The starting design is a 70-residue minibinder of three helices, modelled against a response regulatory domain-containing protein from Chloroflexota. Its first and third helices form most of the interface, with a smaller contribution from the second.

Target sequence: MTEKPIALIIEDDSDQAEIFTQALRQAGYETHTSYDGKDGLKCIRELRPHIVILDLHLPFLQGDEILKIVRQDPEIKDTKIILATANPQWAEPLREESDLVLIKPVAFGQLQILATRLLSDKSLR

Starting sequence: SPLTPREIVEKAFTKFLLGPDLEEMKYYHDRYIEIVEELLKNASPEDKIYLEFSKKNMKLFFEKIKAENQ

Folding the sequences together gives this model.
Amino acid sequence: MTEKPIALIIEDDSDQAEIFTQALRQAGYETHTSYDGKDGLKCIRELRPHIVILDLHLPFLQGDEILKIVRQDPEIKDTKIILATANPQWAEPLREESDLVLIKPVAFGQLQILATRLLSDKSLR
Amino acid sequence: SPLTPREIVEKAFTKFLLGPDLEEMKYYHDRYIEIVEELLKNASPEDKIYLEFSKKNMKLFFEKIKAENQ
């Protein structure tokens, strides 16, 4: 029985979260969703996901604050984090701490292809 | 109707992501950068922000991919 990699979606808009969820499922991930930043950070620590799709604008704990906490914690600092934002200027100072920034709206097929690539990054030569 | 700058860039990014090895990914990375630089020549102010961001984004992402495959 093959274990699926875990993808965590941290997104407060439920319609957007569903689009991300379906794209990651199509790429072969087991998906989990957090609708606010505080729960999102807890899930990063507990689930140790292979990839996180992180919205920057979240209630309680903003996505930039989550990214900073993750990169400073030695146990989770290498978590693969894809930022999603409608505002590229907000993401600019965070670029080097994330693995990639996607500018909303994010196309379903592009997210699926990206997520598939990132699942098997060690297979590249 | 003609593709917008964003649609052109997204199509180029998809070709990069589908590269079967680092050599093909480098080729499409370089093509992506060329496409963005060409689009910048006549970009609206709004498109210019997106295009400059996208260029930096691609360069950093490919460096991360190369580092992970050493």

On binder helix 1, Arg6 hydrogen-bonds to the target backbone at Ile103 and Pro105, Phe13 rests against target Leu100 and Gln110, and Leu17 covers target Ile113 and Leu114. On helix 3, Phe53 sits among target Pro88, Ala91, Glu92, Arg95, Val101 and Ile103, while Phe61 meets target Leu100 and Leu114. All structures and binding effects described here are predictions, not measurements, and may be mistaken.

The first design, Lys64→His in binder helix 3, is predicted to bind more weakly than the start. Lysine lies against target Asp99, whereas histidine only grazes Ser98 and Asp99. A shorter, mostly neutral side chain probably suits this acidic spot less well, and the start remains the current lead.

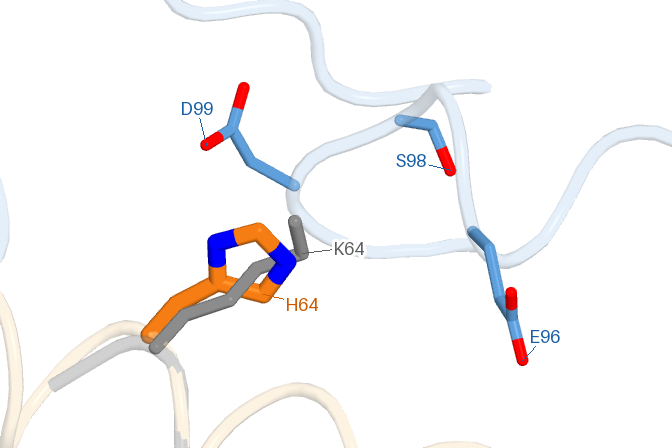
Lys64→His near target Glu96, Ser98 and Asp99, with the old side chain in gray, the new one in orange and target residues in blue. Here and below, any dashes link polar atoms that lie close in one sampled model; only those that persist from model to model count as bonds in the text.

Arg6→Tyr + Asn57→Gly + Asn69→Tyr gives a predicted loss. Each replacement gives up hydrogen bonding to the target backbone: position 6 to Ile103, position 57 to Val101, and position 69 to Asp121 and Leu124. Glycine may also loosen helix 3, but the individual costs cannot be separated.

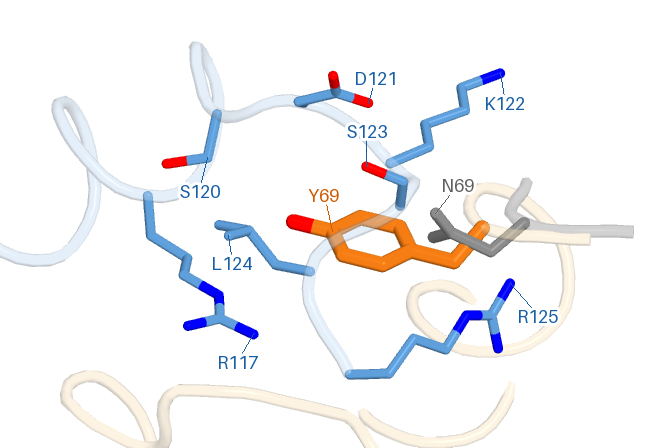
Asn69→Tyr beside target Arg117 and the stretch from Ser120 to Arg125.

With Asn57→Glu, predicted affinity is higher. This helix 3 position keeps its hydrogen bond to the backbone of target Val101, and now also forms a salt bridge with Arg95 and packs against Leu100 and Val101. Glutamate's extra methylene and negative charge appear to suit a site where a basic residue borders a nonpolar strand. Elsewhere, binder Lys64 gains a hydrogen bond to the backbone of target Arg95, while binder Arg6 loses its packing against Ile103. The design becomes the current lead.

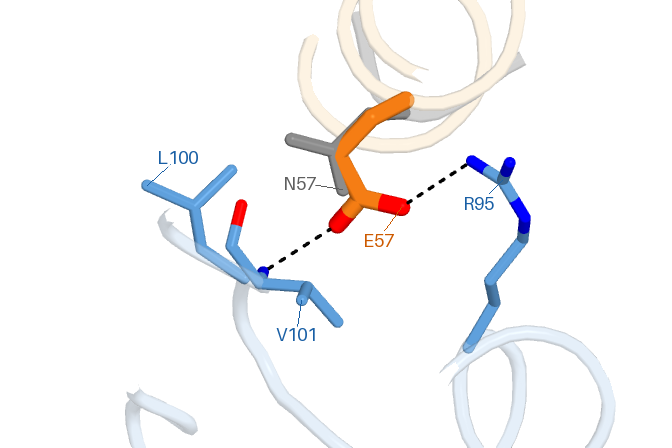
Asn57→Glu with target Arg95, Leu100 and Val101.

Lys56→Pro, at the neighbouring position, brings a predicted gain and is carried forward. The lysine forms a salt bridge with target Glu92, but also holds its positive charge near target Arg95. Proline gives up the bridge and still lies against Arg95. Relief of charge repulsion may be part of the benefit, which comes despite proline's usual tendency to disrupt helices.

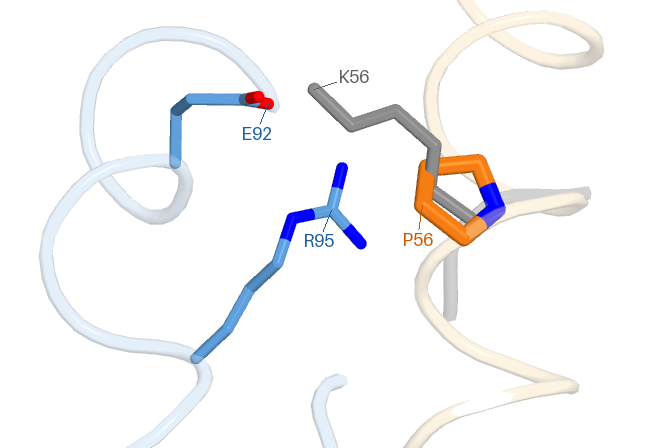
Lys56→Pro with target Glu92 and Arg95.

For Thr14→Ile in helix 1, the predicted effect is negative. Threonine scarcely reaches target Ile113, while isoleucine packs against both Gln110 and Ile113, and binder Arg6 regains its packing against target Ile103. These added contacts do not explain the loss, and the current lead stands.

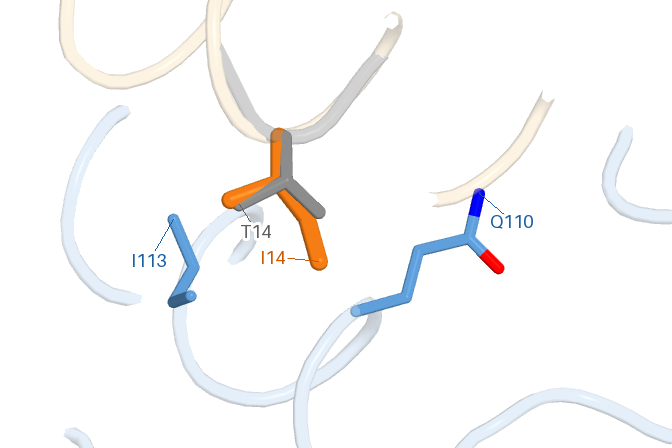
Thr14→Ile with target Gln110 and Ile113.

Thr14→Ile + Lys15→Ala + Glu63→Lys is predicted to bind more tightly, and all three replacements enter the current lead. Ile14 again meets target Gln110 and Ile113, while binder positions 15 and 63 have no lasting contact with the target before or after. Since Ile14 alone is unfavourable, the difference lies with one or both of its companions. They may act through helix stability or overall charge, although the contacts cannot settle this.

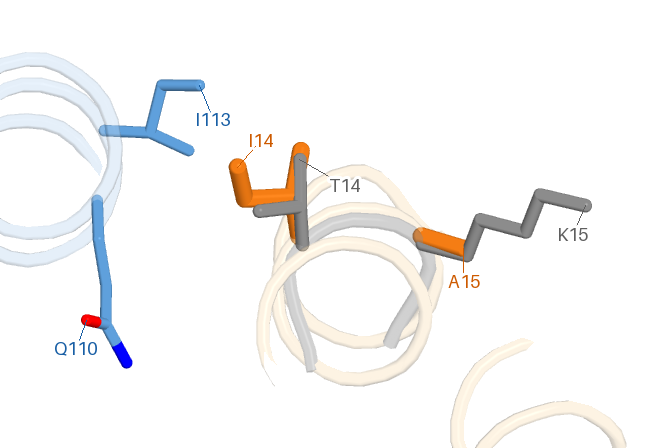
Thr14→Ile and Lys15→Ala with target Gln110 and Ile113.

Pro56→Ala lowers predicted affinity. Alanine makes only glancing contact with target Arg95, and binder Glu57 also stops packing against that residue. Both alanine and proline are neutral, so removing a positive charge is unlikely to be all that matters here. The proline ring may supply useful surface or shape the helix around Arg95, and it is retained.

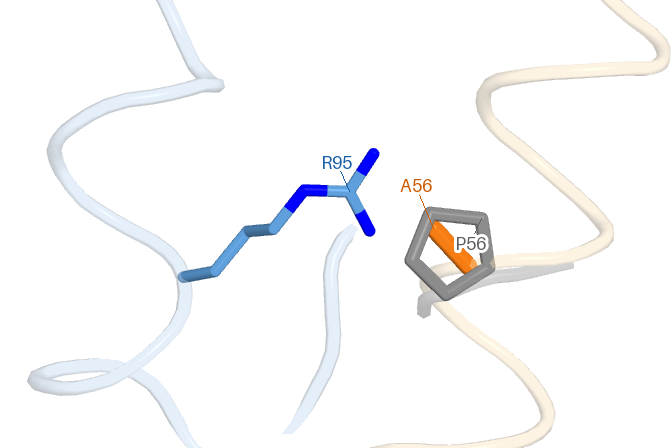
Pro56→Ala beside target Arg95.

Phe13→Ala in helix 1 produces a large predicted loss, and the binder can no longer be placed reliably on the target. In the current lead, the ring spans target Leu100 and Gln110. Cutting it back to a methyl group presumably leaves a gap in packing on which the rest of the interface depends.

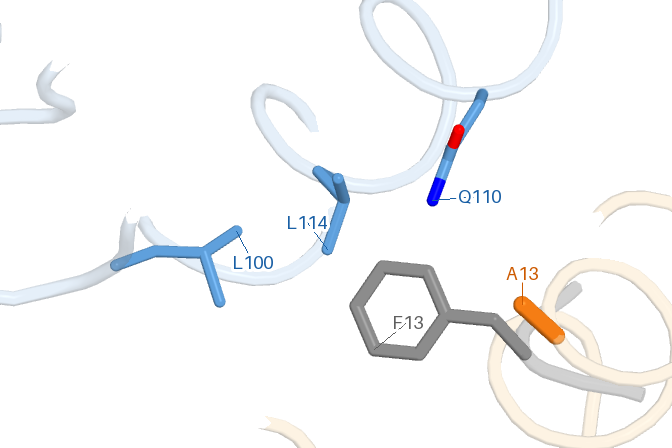
Phe13→Ala with target Leu100, Gln110 and Leu114.

Glu10→Ile + Leu17→Asp + Phe53→Ile is predicted to bind far more weakly, with no dependable arrangement of the complex. Binder Glu10 is peripheral in the current lead, but Leu17 lies against target Ile113, Leu114 and Arg117, and Phe53 occupies the site between Pro88 and Ile103. A charge in the first patch and a smaller side chain in the second are both plausible causes, though neither is tested alone.

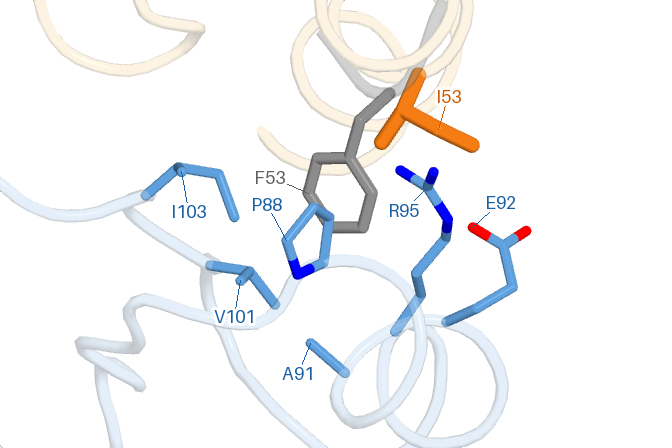
Phe53→Ile, laid onto the earlier design's pose, among target Pro88, Ala91, Glu92, Arg95, Val101 and Ile103.

With Phe13→Tyr, predicted affinity is much lower. Tyrosine keeps the contact with target Gln110 but loses Leu100, and binder Glu57 no longer packs against target Arg95. The only chemical addition is a hydroxyl group, which suggests that the site has no room or no polar partner for it. Together with the alanine result, this points to a close fit around phenylalanine.

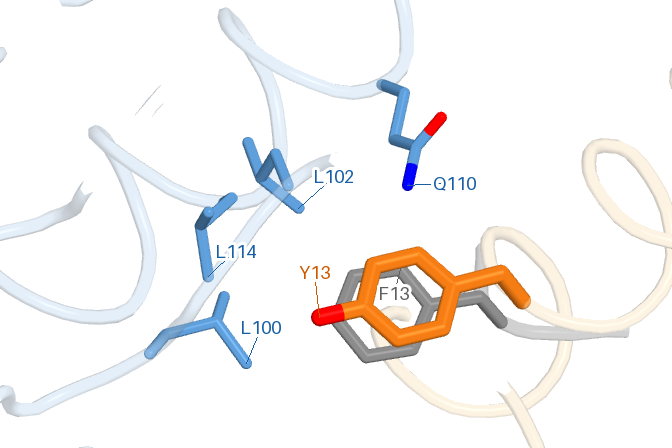
Phe13→Tyr with target Leu100, Leu102, Gln110 and Leu114.

The predicted effect of Phe53→Tyr + Leu60→Glu + Glu68→Arg, all in helix 3, is strongly negative. Tyr53 fills much the same site as phenylalanine, but its backbone loses the hydrogen bond to target Arg95. Glu60 gives up leucine's contact with target Glu96, perhaps because the two acids repel. Arg68 exchanges a like-charge approach to target Asp99 for salt bridges with Asp99 and Asp121, yet this apparently favourable pairing does not rescue the combination.

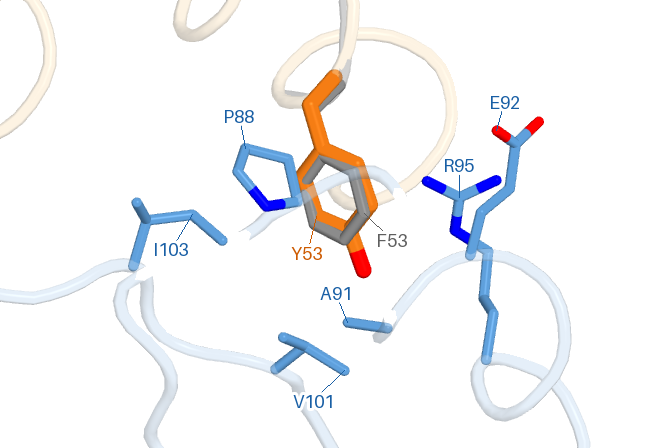
Phe53→Tyr among target Pro88, Ala91, Glu92, Arg95, Val101 and Ile103.

Ile65→Leu, late in helix 3, leaves predicted affinity about the same. Both isomers rest against target Leu124, so this contact seems indifferent to where the side chain branches. The current lead keeps isoleucine.

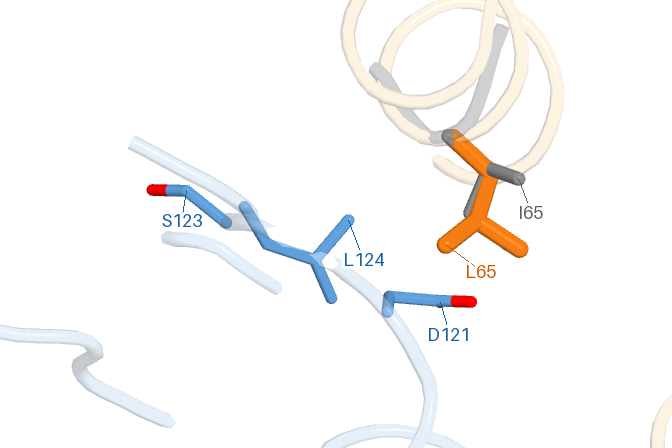
Ile65→Leu with target Asp121, Ser123 and Leu124.

Pro20→Asp + Phe53→Trp + Glu57→Phe results in a large predicted loss. Asp20, in the loop after helix 1, gains a salt bridge with target Lys122. Trp53, however, contacts target Pro88, Gln89 and Glu92 and no longer reaches Val101 or Ile103, as though the larger ring were displaced from the site. Phe57 touches those strand residues but lacks glutamate's salt bridge to Arg95 and hydrogen bond to Val101. Binder Pro56 and Lys64 also lose their contacts with Arg95, suggesting a wider disturbance around it.

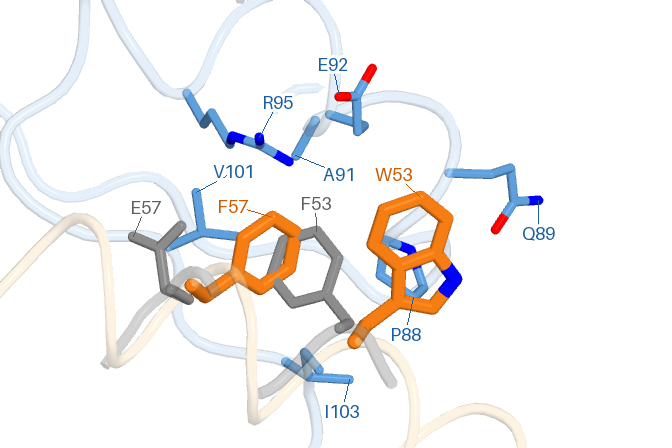
Phe53→Trp and Glu57→Phe with target Pro88, Gln89, Ala91, Glu92, Arg95, Val101 and Ile103.

For Leu17→Arg + Lys64→Phe + Asn69→Met, predicted binding is far weaker, and the model yields no trustworthy placement. Arginine introduces a charge where leucine packs beside target Arg117, and phenylalanine cannot reproduce the hydrogen bonds from Lys64 to the target backbone at Arg95 and Ser98. Either could be damaging, but this is inferred from the old contacts alone.

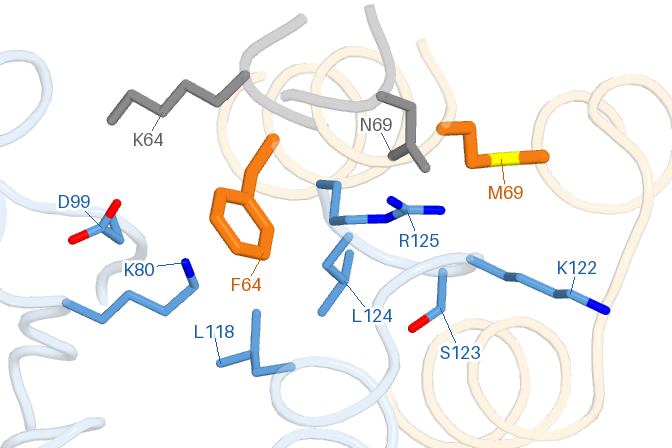
Lys64→Phe and Asn69→Met, laid onto the earlier design's pose, near target Lys80, Asp99, Leu118 and Lys122 to Arg125.

Glu10→Gln + Ile14→Asn + Glu57→Asn sharply lowers predicted affinity. Binder position 10 remains marginal, and Asn14 keeps target Ile113 but loses Gln110. Asn57 retains only the hydrogen bond to target Val101, undoing an earlier favourable replacement, which probably accounts for part of the loss. Binder Arg6 also loses its hydrogen bonds to target Ile103 and Pro105, as does the Phe53 backbone its bond to Arg95.

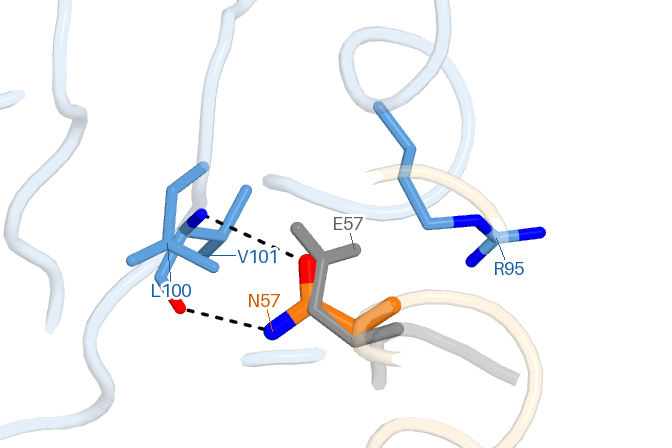
Glu57→Asn with target Arg95, Leu100 and Val101.

The predicted effect of Asp21→Asn is neutral, and it is not adopted. Neither residue makes a persistent contact with the target from this loop position, which is consistent with its charge mattering little.

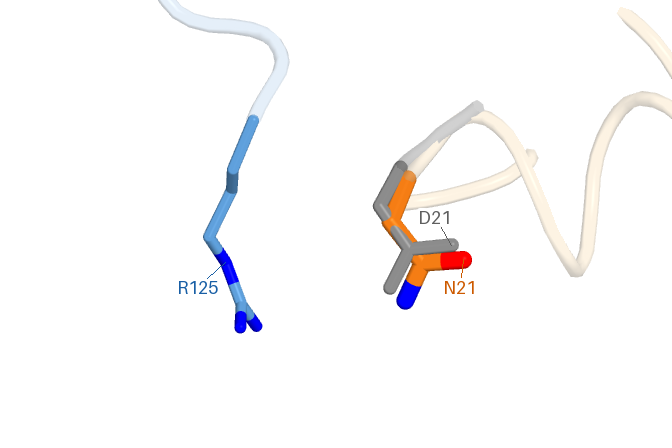
Asp21→Asn shown with target Arg125.

Asn69→Glu, near the binder's C-terminus, makes no appreciable difference to predicted binding. Asparagine lies against target Leu124, whereas glutamate only brushes Lys122 and Ser123 and forms no salt bridge. The current lead is unchanged.

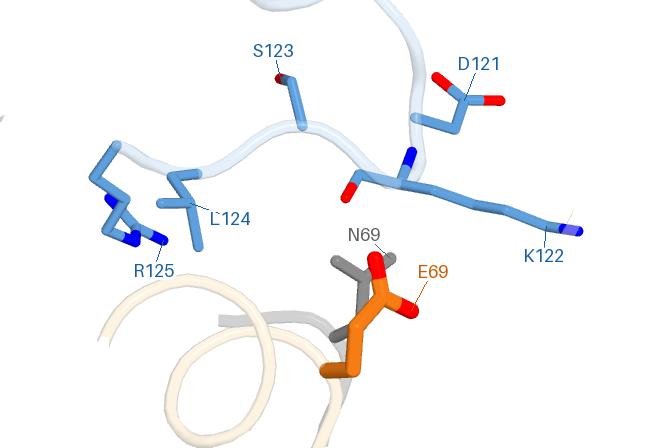
Asn69→Glu beside target Asp121 to Arg125.

Arg6→Val + Phe13→Leu + Lys64→Glu gives a large predicted loss and leaves the binder's position uncertain. Valine cannot replace the hydrogen bonds from Arg6 to the backbone of target Ile103, Lys104 and Pro105. Leucine offers less surface than Phe13, and Glu64 would bring a negative charge up to target Asp99. Each is a possible liability, and their shares are unknown.

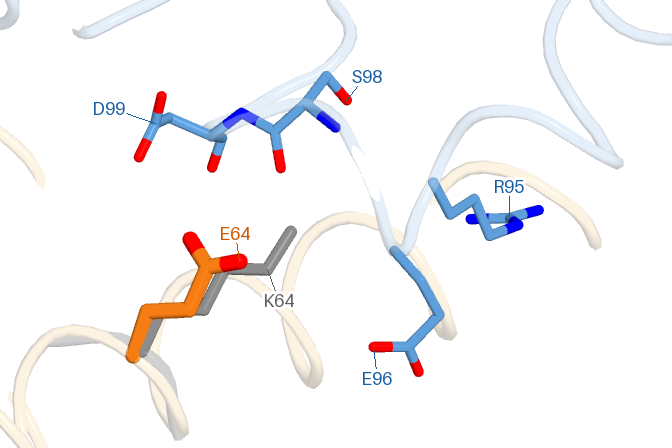
Lys64→Glu, laid onto the earlier design's pose, with target Arg95, Glu96, Ser98 and Asp99.

With Asn69→Leu, predicted affinity is essentially unchanged. Leucine loses the contact with target Leu124 and only skims Arg117 and Asp121. Since an acidic and a nonpolar residue are both tolerated, this position probably contributes little, and asparagine stays.

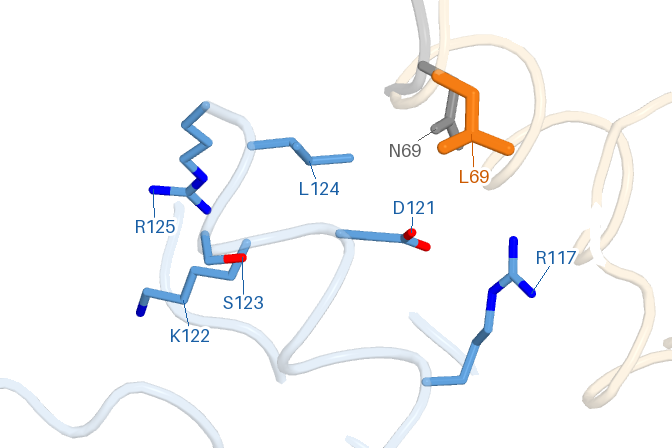
Asn69→Leu near target Arg117 and Asp121 to Arg125.

The best design overall therefore carries Thr14→Ile + Lys15→Ala + Lys56→Pro + Asn57→Glu + Glu63→Lys. It is predicted to bind far more tightly than the start, and its interface is modelled with confidence.

Final sequence: SPLTPREIVEKAFIAFLLGPDLEEMKYYHDRYIEIVEELLKNASPEDKIYLEFSKPEMKLFFKKIKAENQ

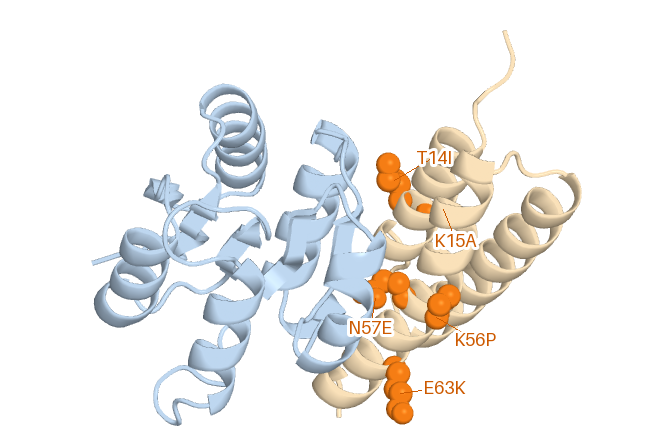
The final complex, with the target in pale blue, the binder in pale orange and side chains that differ from the start as orange spheres.

The predictions favour a binder that covers the target's nonpolar surface with closely fitted side chains. The clearest case is phenylalanine at binder position 13, where both alanine and tyrosine bring large predicted losses. Leu17 and Phe53 also appear to carry the interface, although they are changed only in combinations. Around this core, the predictions favour glutamate at 57 to pair with target Arg95, proline at 56 to pack against it, and lysine at 64 beside target Asp99. Binder Arg6 probably helps through its hydrogen bonds to the target backbone, while Ile14 is favoured only in the company of Ala15 and Lys63.

The changes to avoid, on this computed evidence, are those that put charge or hydroxyl groups into the nonpolar patches, resize the aromatic anchors, or strip the contacts around target Arg95. New salt bridges at the rim do not rescue designs that disturb this centre, and the single replacements at binder positions 21, 65 and 69 leave predicted affinity much as it is.